Interviewer: The binder covers one face of a helix on lysozyme from Faecalibacterium prausnitzii, along with the neighboring loops and strands. That surface mixes small and hydrophobic side chains with charged ones.

The target sequence is: MSSLLDLANSEFEYEGQASYDRKQNLLQQLRLLTSTRKGSVPLDRDLGLDFSFVDRPIGVVRSLYAAQITEAISKYIPSLKIVEIKWSGGADGHFYPRVVVSDAG

The starting minibinder, 88 residues long, is: SNNDEEDIEELRELLEELLELVKELRKAKGDSRKILRKILKVRERIVEIIDKSEYSKEKFRELSKEIAKKAKDPKDKHTFNIIIRNLV

Backbone model:
């Protein structure tokens, strides 16, 4: 795969005051949400992200990822909201999102 | 010129459409791919317009803030703003 973009391994940062256990639970929920292919869970076909757009130009992929993850968090982890999505390459030359979240209030 | 005025009016319409698509995405059950494809088309046209000039890009920023205020649901306003920041 020549993709420089790795959406299934999104990174997460939490901005806020939360216990270690709550933070780990939230991060686990986020990882499940972004690594699950939408439609693959029989009793919850809405859970996850649609990865059908990963071969499109990076600007398209970024836009559709932002739309999907914002909506998915709103539906499945409503205690959180996205603060920003950072799109940076690592030293290994791969691009992946780093999603900064905070408490919705 | 007239082309600038037409482009700015089109940006407004595209941003209003984007806000409606955000609302549809929030309310969608099941397959959202049709909604995502419409968002893609709106993005493609927005990018075409704002790439024409710095003037169009500045107007895009102004209109984005204006249209976001029209959102009646805070979740839609938030999603719209996140998408806007990731359009380009």
């Amino acid at each position: 795969m020549s993709s420089l973009l790795d959406l299934a391994n999104s990174e997460f940062e939490y901005e806020g005051q939360a216990s270690y256990d709550r933070k780990q639970n939230l991060l686990q929920q986020l990882r499940l949400l972004t690594s699950t292919r939408k439609g693959s869970v029989p009793l919850d076909r809405d859970l996850g992200l649609d990865f059908s757009f990963v071969d499109r130009p990076i600007g398209v992929v970024r836009s559709l990822y932002a739309a999907q993850i914002t909506e998915a968090i709103s539906k499945y982890i409503p205690s959180l909201k996205i603060v920003e999505i950072k799109w940076s390459g690592g030293a290994d030359g791969h691009f992946y999102p780093r999603v900064v979240v905070s408490d919705a209030g | 010129s007239n082309n600038d005025e037409e482009d700015i009016e089109e940006l407004r319409e595209l941003l209003e459409e984007l806000l409606e698509l955000v609302k549809e995405l929030r309310k969608a059950k099941g397959d959202s791919r049709k909604i995502l494809r419409k968002i893609l088309k709106v993005r493609e046209r927005i990018v075409e317009i704002i790439d024409k000039s710095e003037y169009s890009k500045e107007k895009f920023r102004e209109l984005s803030k204006e249209i976001a205020k029209k959102a009646k649901d805070p979740k839609d306003k938030h999603t719209f703003n996140i998408i806007i920041r990731n359009l380009v």

How do they meet?

Designer: The structures are models, so every effect on binding is a prediction rather than a measurement. The binder's second helix lies across target Phe53, Val60 and Leu64, and its first touches target Ala67 and Glu71. Its fourth runs between the target's helix and strands, reaching Ile82 and Trp87 there. Each design is built on the running best and compared with it.

Interviewer: What does p.Lys29Arg/p.His78Asn/p.Asn86Gln do to the starting design?

Designer: It underperforms in silico. Binder Lys29, in a loop, only grazes target Asp46. In the fourth helix, His78 touches target Lys81 and hydrogen-bonds to the backbone of target Ile82, while Asn86 bonds to target Ser63 and Trp87. The variant has no reliable placement, so its contacts are unknown and no single mutation can be blamed.

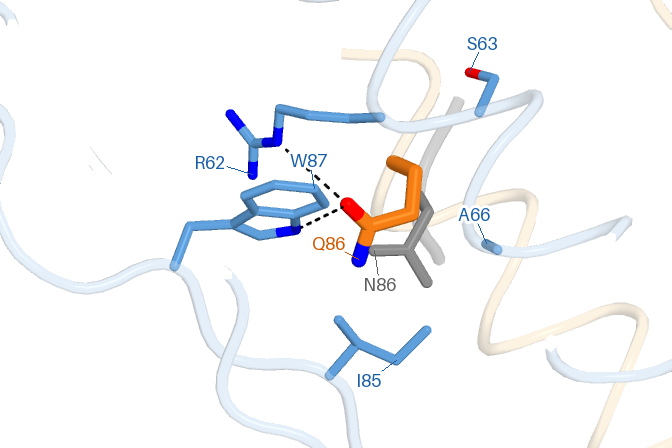
Binder p.Asn86Gln near target Ser63, Ala66 and Trp87, with the old side chain gray, the new one orange and target residues blue. In every panel, a dashed line is a polar contact in that particular model; the text goes by what most predictions agree on, which may be fewer bonds.

Interviewer: And p.Gly30Glu/p.Leu36Ile/p.His78Leu?

Designer: Computed binding goes down, again without a trustworthy pose. Binder Gly30 makes a backbone hydrogen bond to target Asp46, which a glutamate might repel. Leu36, in the second helix, nestles among target Asp50, Phe53, Leu64 and Gln68, where isoleucine's branching may fit differently. Leucine at 78 cannot make a side-chain hydrogen bond. Any of these could contribute.

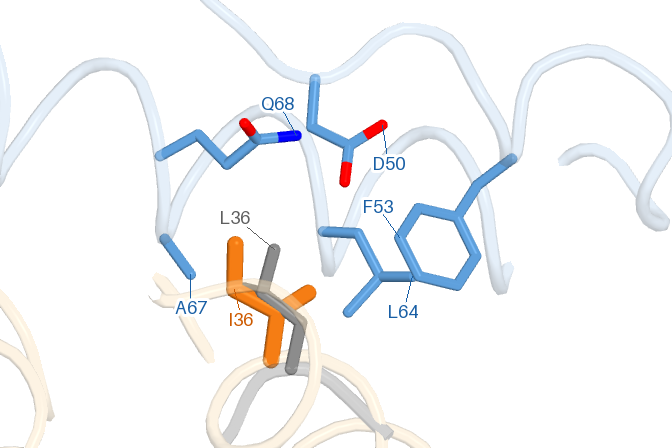
Binder p.Leu36Ile, laid onto the earlier pose, near target Phe53, Leu64 and Gln68.

Interviewer: What about p.His78Leu/p.Arg85Tyr/p.Leu87Tyr?

Designer: This is predicted to impair binding. Binder Arg85 and Leu87, late in the fourth helix, merely brush target Val83 and Ser63 respectively. The design puts aromatic rings at both and removes the polar group at 78, but its placement is too uncertain to show which matters.

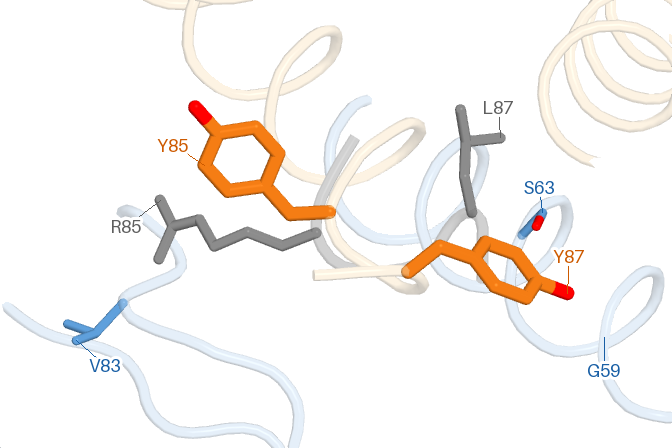
Binder p.Arg85Tyr/p.Leu87Tyr, laid onto the earlier pose, near target Ser63 and Val83.

Interviewer: How does p.His78Asn fare alone?

Designer: The modelled interface deteriorates, and no dependable pose emerges. Asparagine can donate a hydrogen bond as histidine does, but it is smaller. Perhaps the starting design relies on the ring's contact with target Lys81.

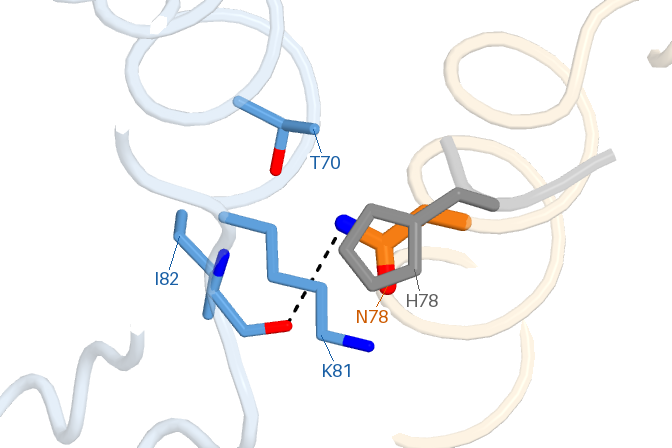
Binder p.His78Asn near target Thr70, Lys81 and Ile82.

Interviewer: And p.Leu87Val alone?

Designer: It is predicted to be deleterious. The leucine's faint contact with target Ser63 hardly explains that, and the variant cannot be placed reliably. Valine is less comfortable in helices, so the cost may lie within the binder.

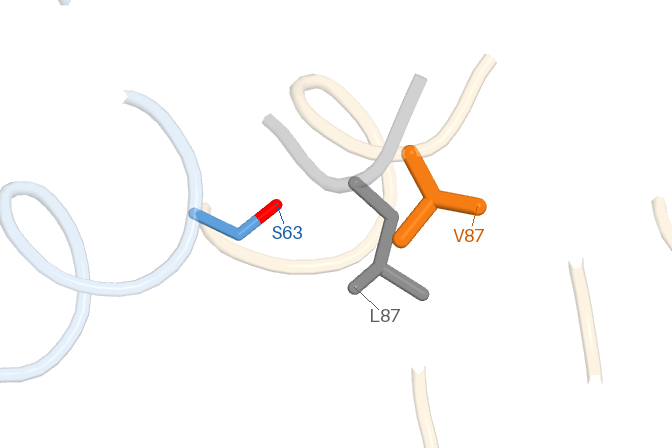
Binder p.Leu87Val beside target Ser63.

Interviewer: What happens with p.Lys23Ile/p.Leu40Ala/p.His78Asn?

Designer: The modelled interface improves, and this becomes the running best. Binder position 23, in the first helix, makes no lasting target contact either way. In the second helix, Leu40 touches target Val60, whereas Ala40 touches Leu64. Asn78 keeps the bond to the target Ile82 backbone but loses Lys81.

Elsewhere, binder Glu44 reaches target Val60, binder Ile82 reaches target Ile85, and binder Arg43 loses its hydrogen bonds to target Gly59 and Ser63. Since p.His78Asn alone underperforms, the gain seems to need one or both companions. A smaller residue at 40 may let the helix settle differently.

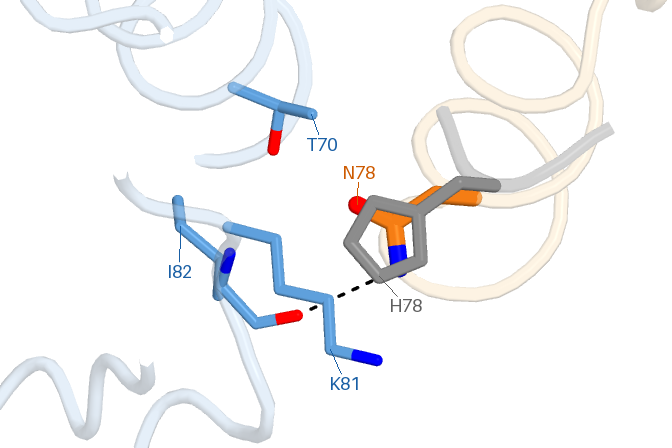
Binder p.His78Asn with target Thr70, Lys81 and Ile82.

Interviewer: On that background, what does p.Asn86Gln do?

Designer: Computed binding goes down sharply. Binder Asn86 rests against target Ala66 and hydrogen-bonds to target Trp87 and, through backbone, Ser63. Glutamine offers the same amide with a longer reach, which may not fit the way this design sits. There is no credible pose to confirm that.

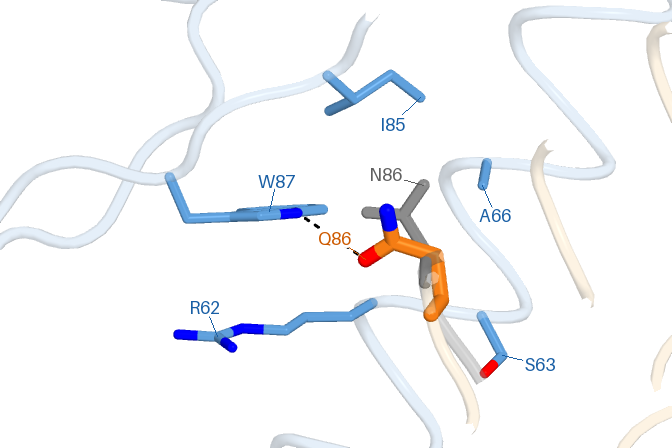
Binder p.Asn86Gln near target Ser63, Ala66 and Trp87.

Interviewer: And p.Asn86Val?

Designer: It also underperforms badly in silico, with no settled placement. Valine has no polar group to offer the ring nitrogen of target Trp87, so the loss of that hydrogen bond is a plausible cause.

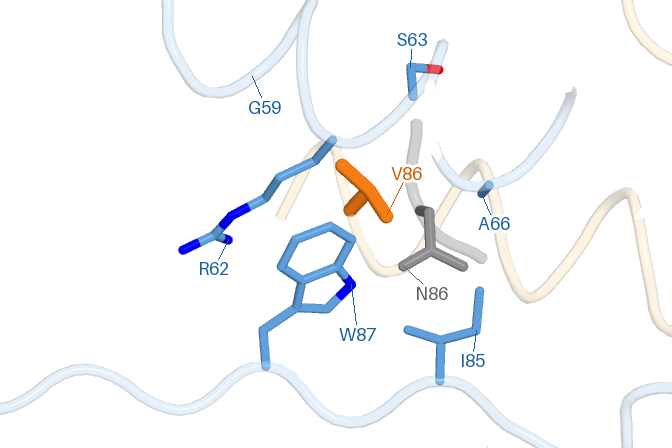
Binder p.Asn86Val near target Ser63, Ala66 and Trp87.

Interviewer: What about p.Ile82Val in the binder?

Designer: It is predicted to be neutral, so the running best stays. From the fourth helix, either side chain leans on target Ile82 and Ile85. This hydrophobic patch on the strands apparently does not need the extra methyl group.

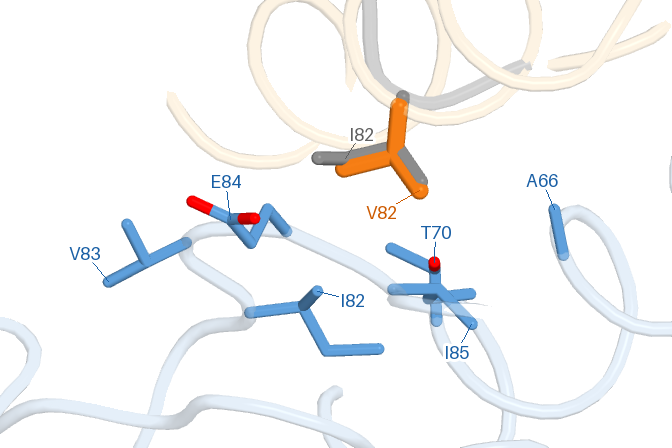
Binder p.Ile82Val facing target Ile82 and Ile85.

Interviewer: How does p.Arg26Gln compare?

Designer: It is predicted to impair binding. Binder Arg26, in the first helix, now only skims target Glu71 and Lys75, and glutamine likewise skims Thr70, Glu71 and Ser74. Such light contacts explain little, though losing a positive charge near target Glu71 may matter.

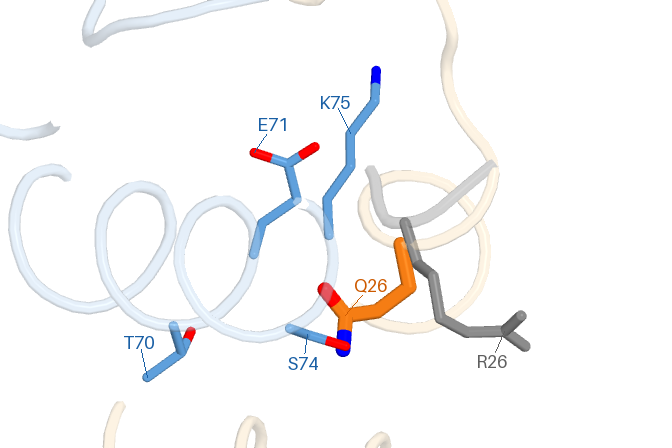
Binder p.Arg26Gln near target Thr70, Glu71, Ser74 and Lys75.

Interviewer: And p.Arg43Ala?

Designer: Computed binding goes up substantially, giving a new running best. Binder Arg43, in the second helix, lies against target Gly59 and Val60, and alanine keeps only Val60. Yet binder Glu44 gains a salt bridge with target Arg56, binder Arg33 reaches target Lys38, and binder Asp31 is no longer close to the like-charged target Asp50. The backbone bond at binder Asn86 shifts from target Ser63 to Arg62.

My inference is that a long, charged side chain, already without its hydrogen bonds, keeps the helix from seating well on this small, nonpolar patch.

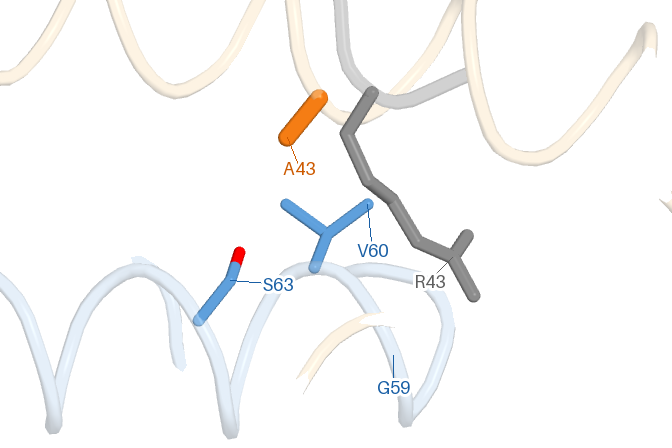
Binder p.Arg43Ala near target Gly59, Val60 and Ser63.

Interviewer: What comes of p.Arg33Lys/p.Lys41Asn/p.Asn78Gln?

Designer: Computed binding is about unchanged, and the mutations are not kept. In the binder's second helix, Lys33 retains target Asp50 but loses Lys38, while Asn41 bonds to target Arg56, where lysine has no stable contact. Gln78 preserves the bond to the target Ile82 backbone. Binder Thr79 and Ile83 gain hydrogen bonds, and Leu25 loses target Ala67. Added hydrogen bonds need not pay, perhaps because they replace bonds to water.

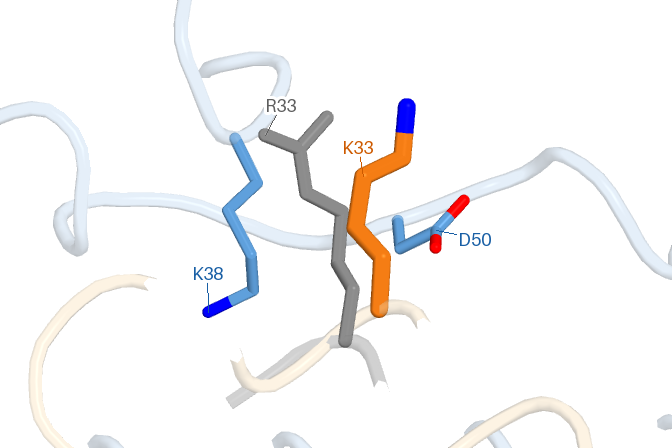
Binder p.Arg33Lys near target Lys38 and Asp50.

Interviewer: And p.Arg26Lys/p.Lys29Arg/p.Asn86Gln?

Designer: This outperforms the running best in silico and replaces it. Binder positions 26 and 29 have no persistent contacts beforehand. Now Lys26 brushes target Ser74 and Lys75, Arg29 sits near that same lysine despite their like charges, and Ala28 gains a backbone bond to it. Gln86 keeps the bonds to target Arg62 and Trp87, trading contact with Ala66 for Ser63.

Glutamine at 86 is therefore acceptable here despite its earlier showing, possibly because Ala43 changes the seating. None of the mutations can take the credit individually.

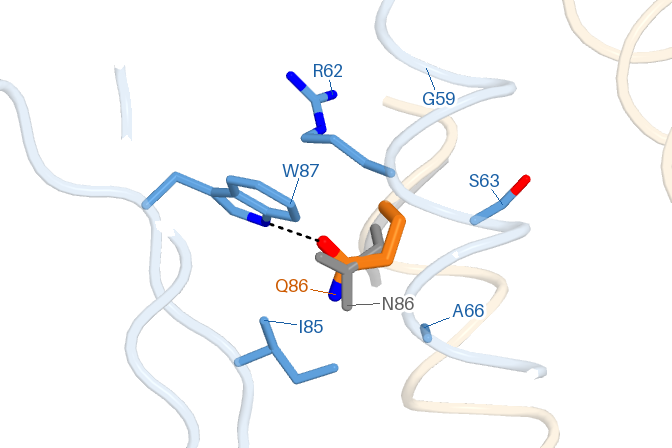
Binder p.Asn86Gln with target Arg62, Ser63 and Trp87.

Interviewer: What about p.Ser32Glu/p.Ala40Tyr/p.Gln86Trp?

Designer: The modelled interface deteriorates severely, leaving no convincing pose. Binder Ser32, at the start of the second helix, hydrogen-bonds to target Lys38, Asp46 and Glu71, so glutamate would bring negative charge beside acidic residues. Ala40 fits against target Phe53, Arg56 and Leu64, where tyrosine may be too large. Tryptophan at 86 removes the amide facing target Trp87. All are plausible causes.

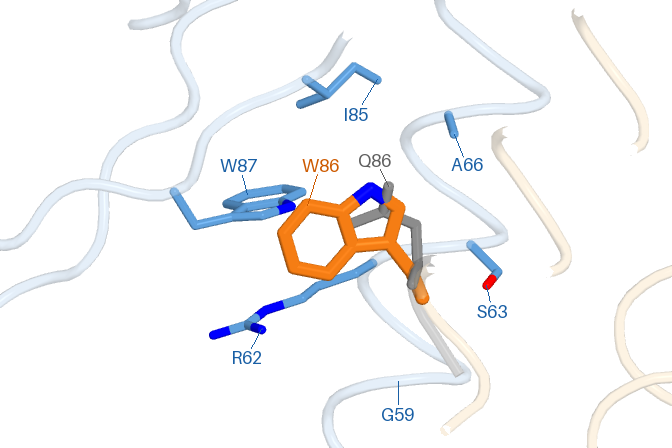
Binder p.Gln86Trp near target Arg62, Ser63 and Trp87.

Interviewer: How does p.Ile82Val behave on the current background?

Designer: Once more it is predicted to be neutral, and binder Ile82 stays. Valine keeps the same hydrophobic contacts with target Ile82 and Ile85.

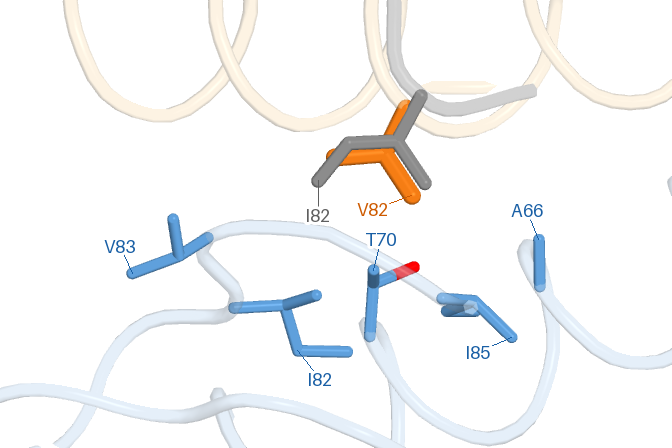
Binder p.Ile82Val beside target Ile82 and Ile85.

Interviewer: And p.Thr79Ala?

Designer: It is predicted to be beneficial and is carried forward. Both side chains, in the binder's fourth helix, touch target Thr70. Binder Lys26 now settles against target Thr70 and Ser74, although binder Asp31 comes near the like-charged target Asp46. Alanine is smaller and favors helices, so it may permit a closer fit or steady the binder.

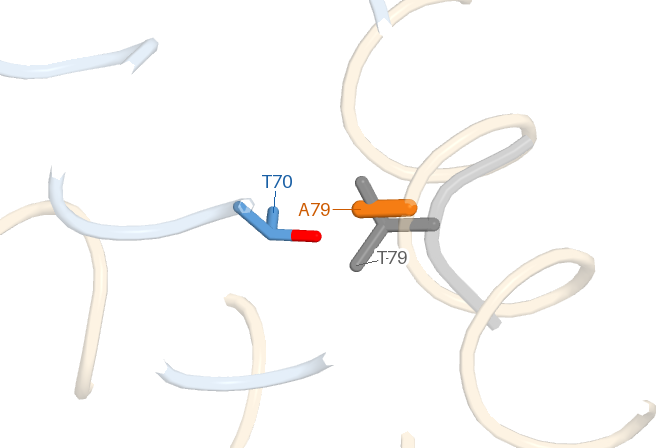
Binder p.Thr79Ala beside target Thr70.

Interviewer: What does p.Lys26Arg/p.Ala40Leu/p.Ala79Thr do?

Designer: Computed binding goes down with these reversions. Binder Arg26 loses the lysine's hold on target Thr70 and Ser74, while Leu40 and Thr79 touch the same residues as the alanines. Binder Val47 reaches target Val60, but the loop at Ala28 and Gly30 loses its backbone bonds to target Lys75 and Asp46. The added bulk may lift that loop away. Only position 79 has a separate comparison, which favors alanine.

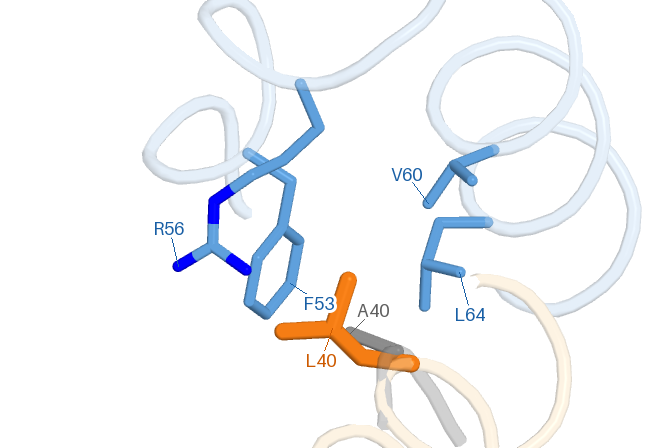
Binder p.Ala40Leu near target Phe53, Arg56 and Leu64.

Interviewer: And p.Ile39Met/p.Glu44Ala/p.Ile82Val?

Designer: The modelled interface is about as good as before, so the running best stands. In the binder's second helix, Met39 touches target Ala67 instead of Leu64, and Ala44 gives up the salt bridge with target Arg56. Binder Val82 adds target Thr70 to its usual partners, while Lys26 loses it. The salt bridge appears dispensable, unless the other changes compensate.

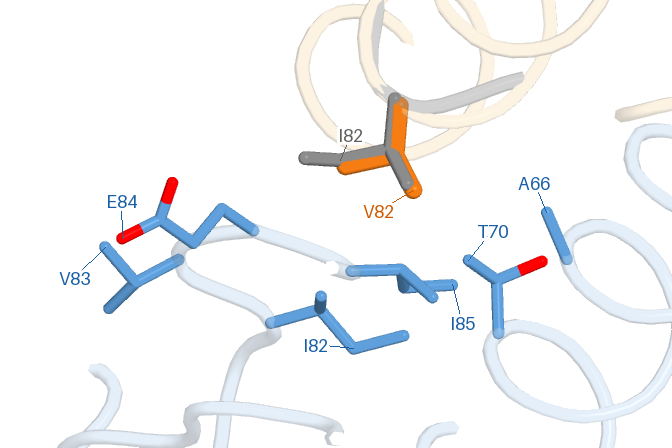
Binder p.Ile82Val near target Thr70, Ile82 and Ile85.

Interviewer: What about p.Leu36Gln?

Designer: It underperforms in silico. Binder Leu36 fills a site lined by target Lys38, Phe53, Leu64 and Gln68. Glutamine hydrogen-bonds to target Gln68 and Glu71 but abandons the other residues. Binder Gly30 also loses its bond to target Asp46, and Lys26 its contact with target Ser74. The new polar bonds apparently cannot make up for the lost hydrophobic packing.

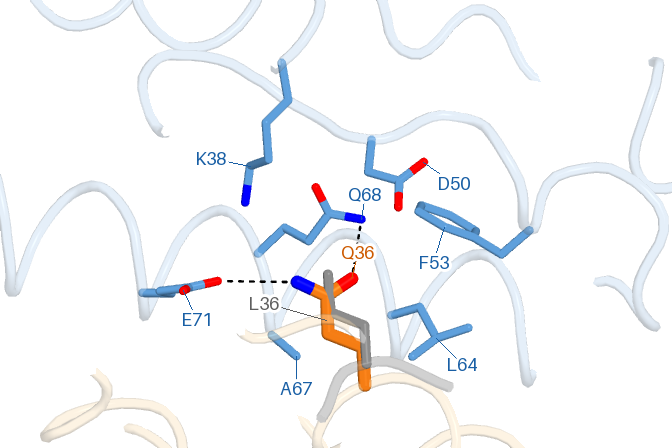
Binder p.Leu36Gln near target Phe53, Leu64, Gln68 and Glu71.

Interviewer: Which design is best overall?

Designer: The one reached with p.Thr79Ala. Relative to the start, it carries p.Lys23Ile/p.Arg26Lys/p.Lys29Arg/p.Leu40Ala/p.Arg43Ala/p.His78Asn/p.Thr79Ala/p.Asn86Gln. Its computed binding is far better, and its interface is modelled with confidence.

Its sequence is: SNNDEEDIEELRELLEELLELVIELKKARGDSRKILRKIAKVAERIVEIIDKSEYSKEKFRELSKEIAKKAKDPKDKNAFNIIIRQLV

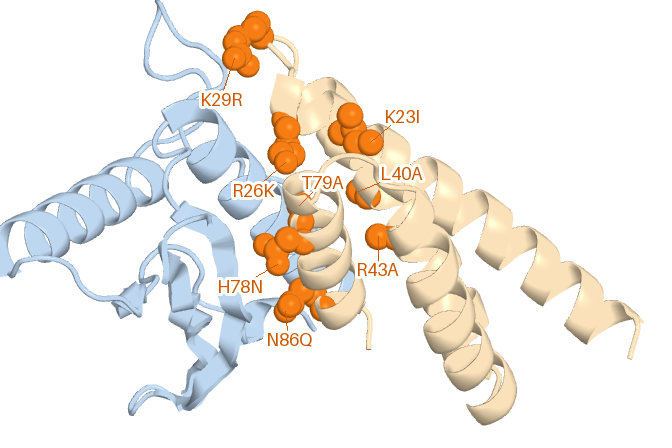
The final complex, with the target pale blue, the binder pale orange and side chains that differ from the start as orange spheres.

Interviewer: So what does this target want from a binder?

Designer: The predictions favor a hydrophobic center with small side chains nearby. Binder Leu36 covers target Phe53 and Leu64, and either isoleucine or valine at binder 82 suits target Ile82 and Ile85. Alanine is favored at binder 43, facing target Val60, and at 79, facing target Thr70. It also looks suitable at 40, though that change is never isolated.

Around this center, the favored designs keep binder Gly30 and Ser32 bonded to target Asp46, a hydrogen-bond donor at 78 for the target Ile82 backbone, and an amide at 86 for target Trp87. Whether asparagine or glutamine suits 86 depends on the rest of the binder.

The predictions argue against glutamine at binder 26 or 36, arginine at 43, and valine at 86 or 87. With less certainty, because they appear only in combinations, they also discourage acidic residues at 30 and 32 and large aromatic rings at 40 and 86.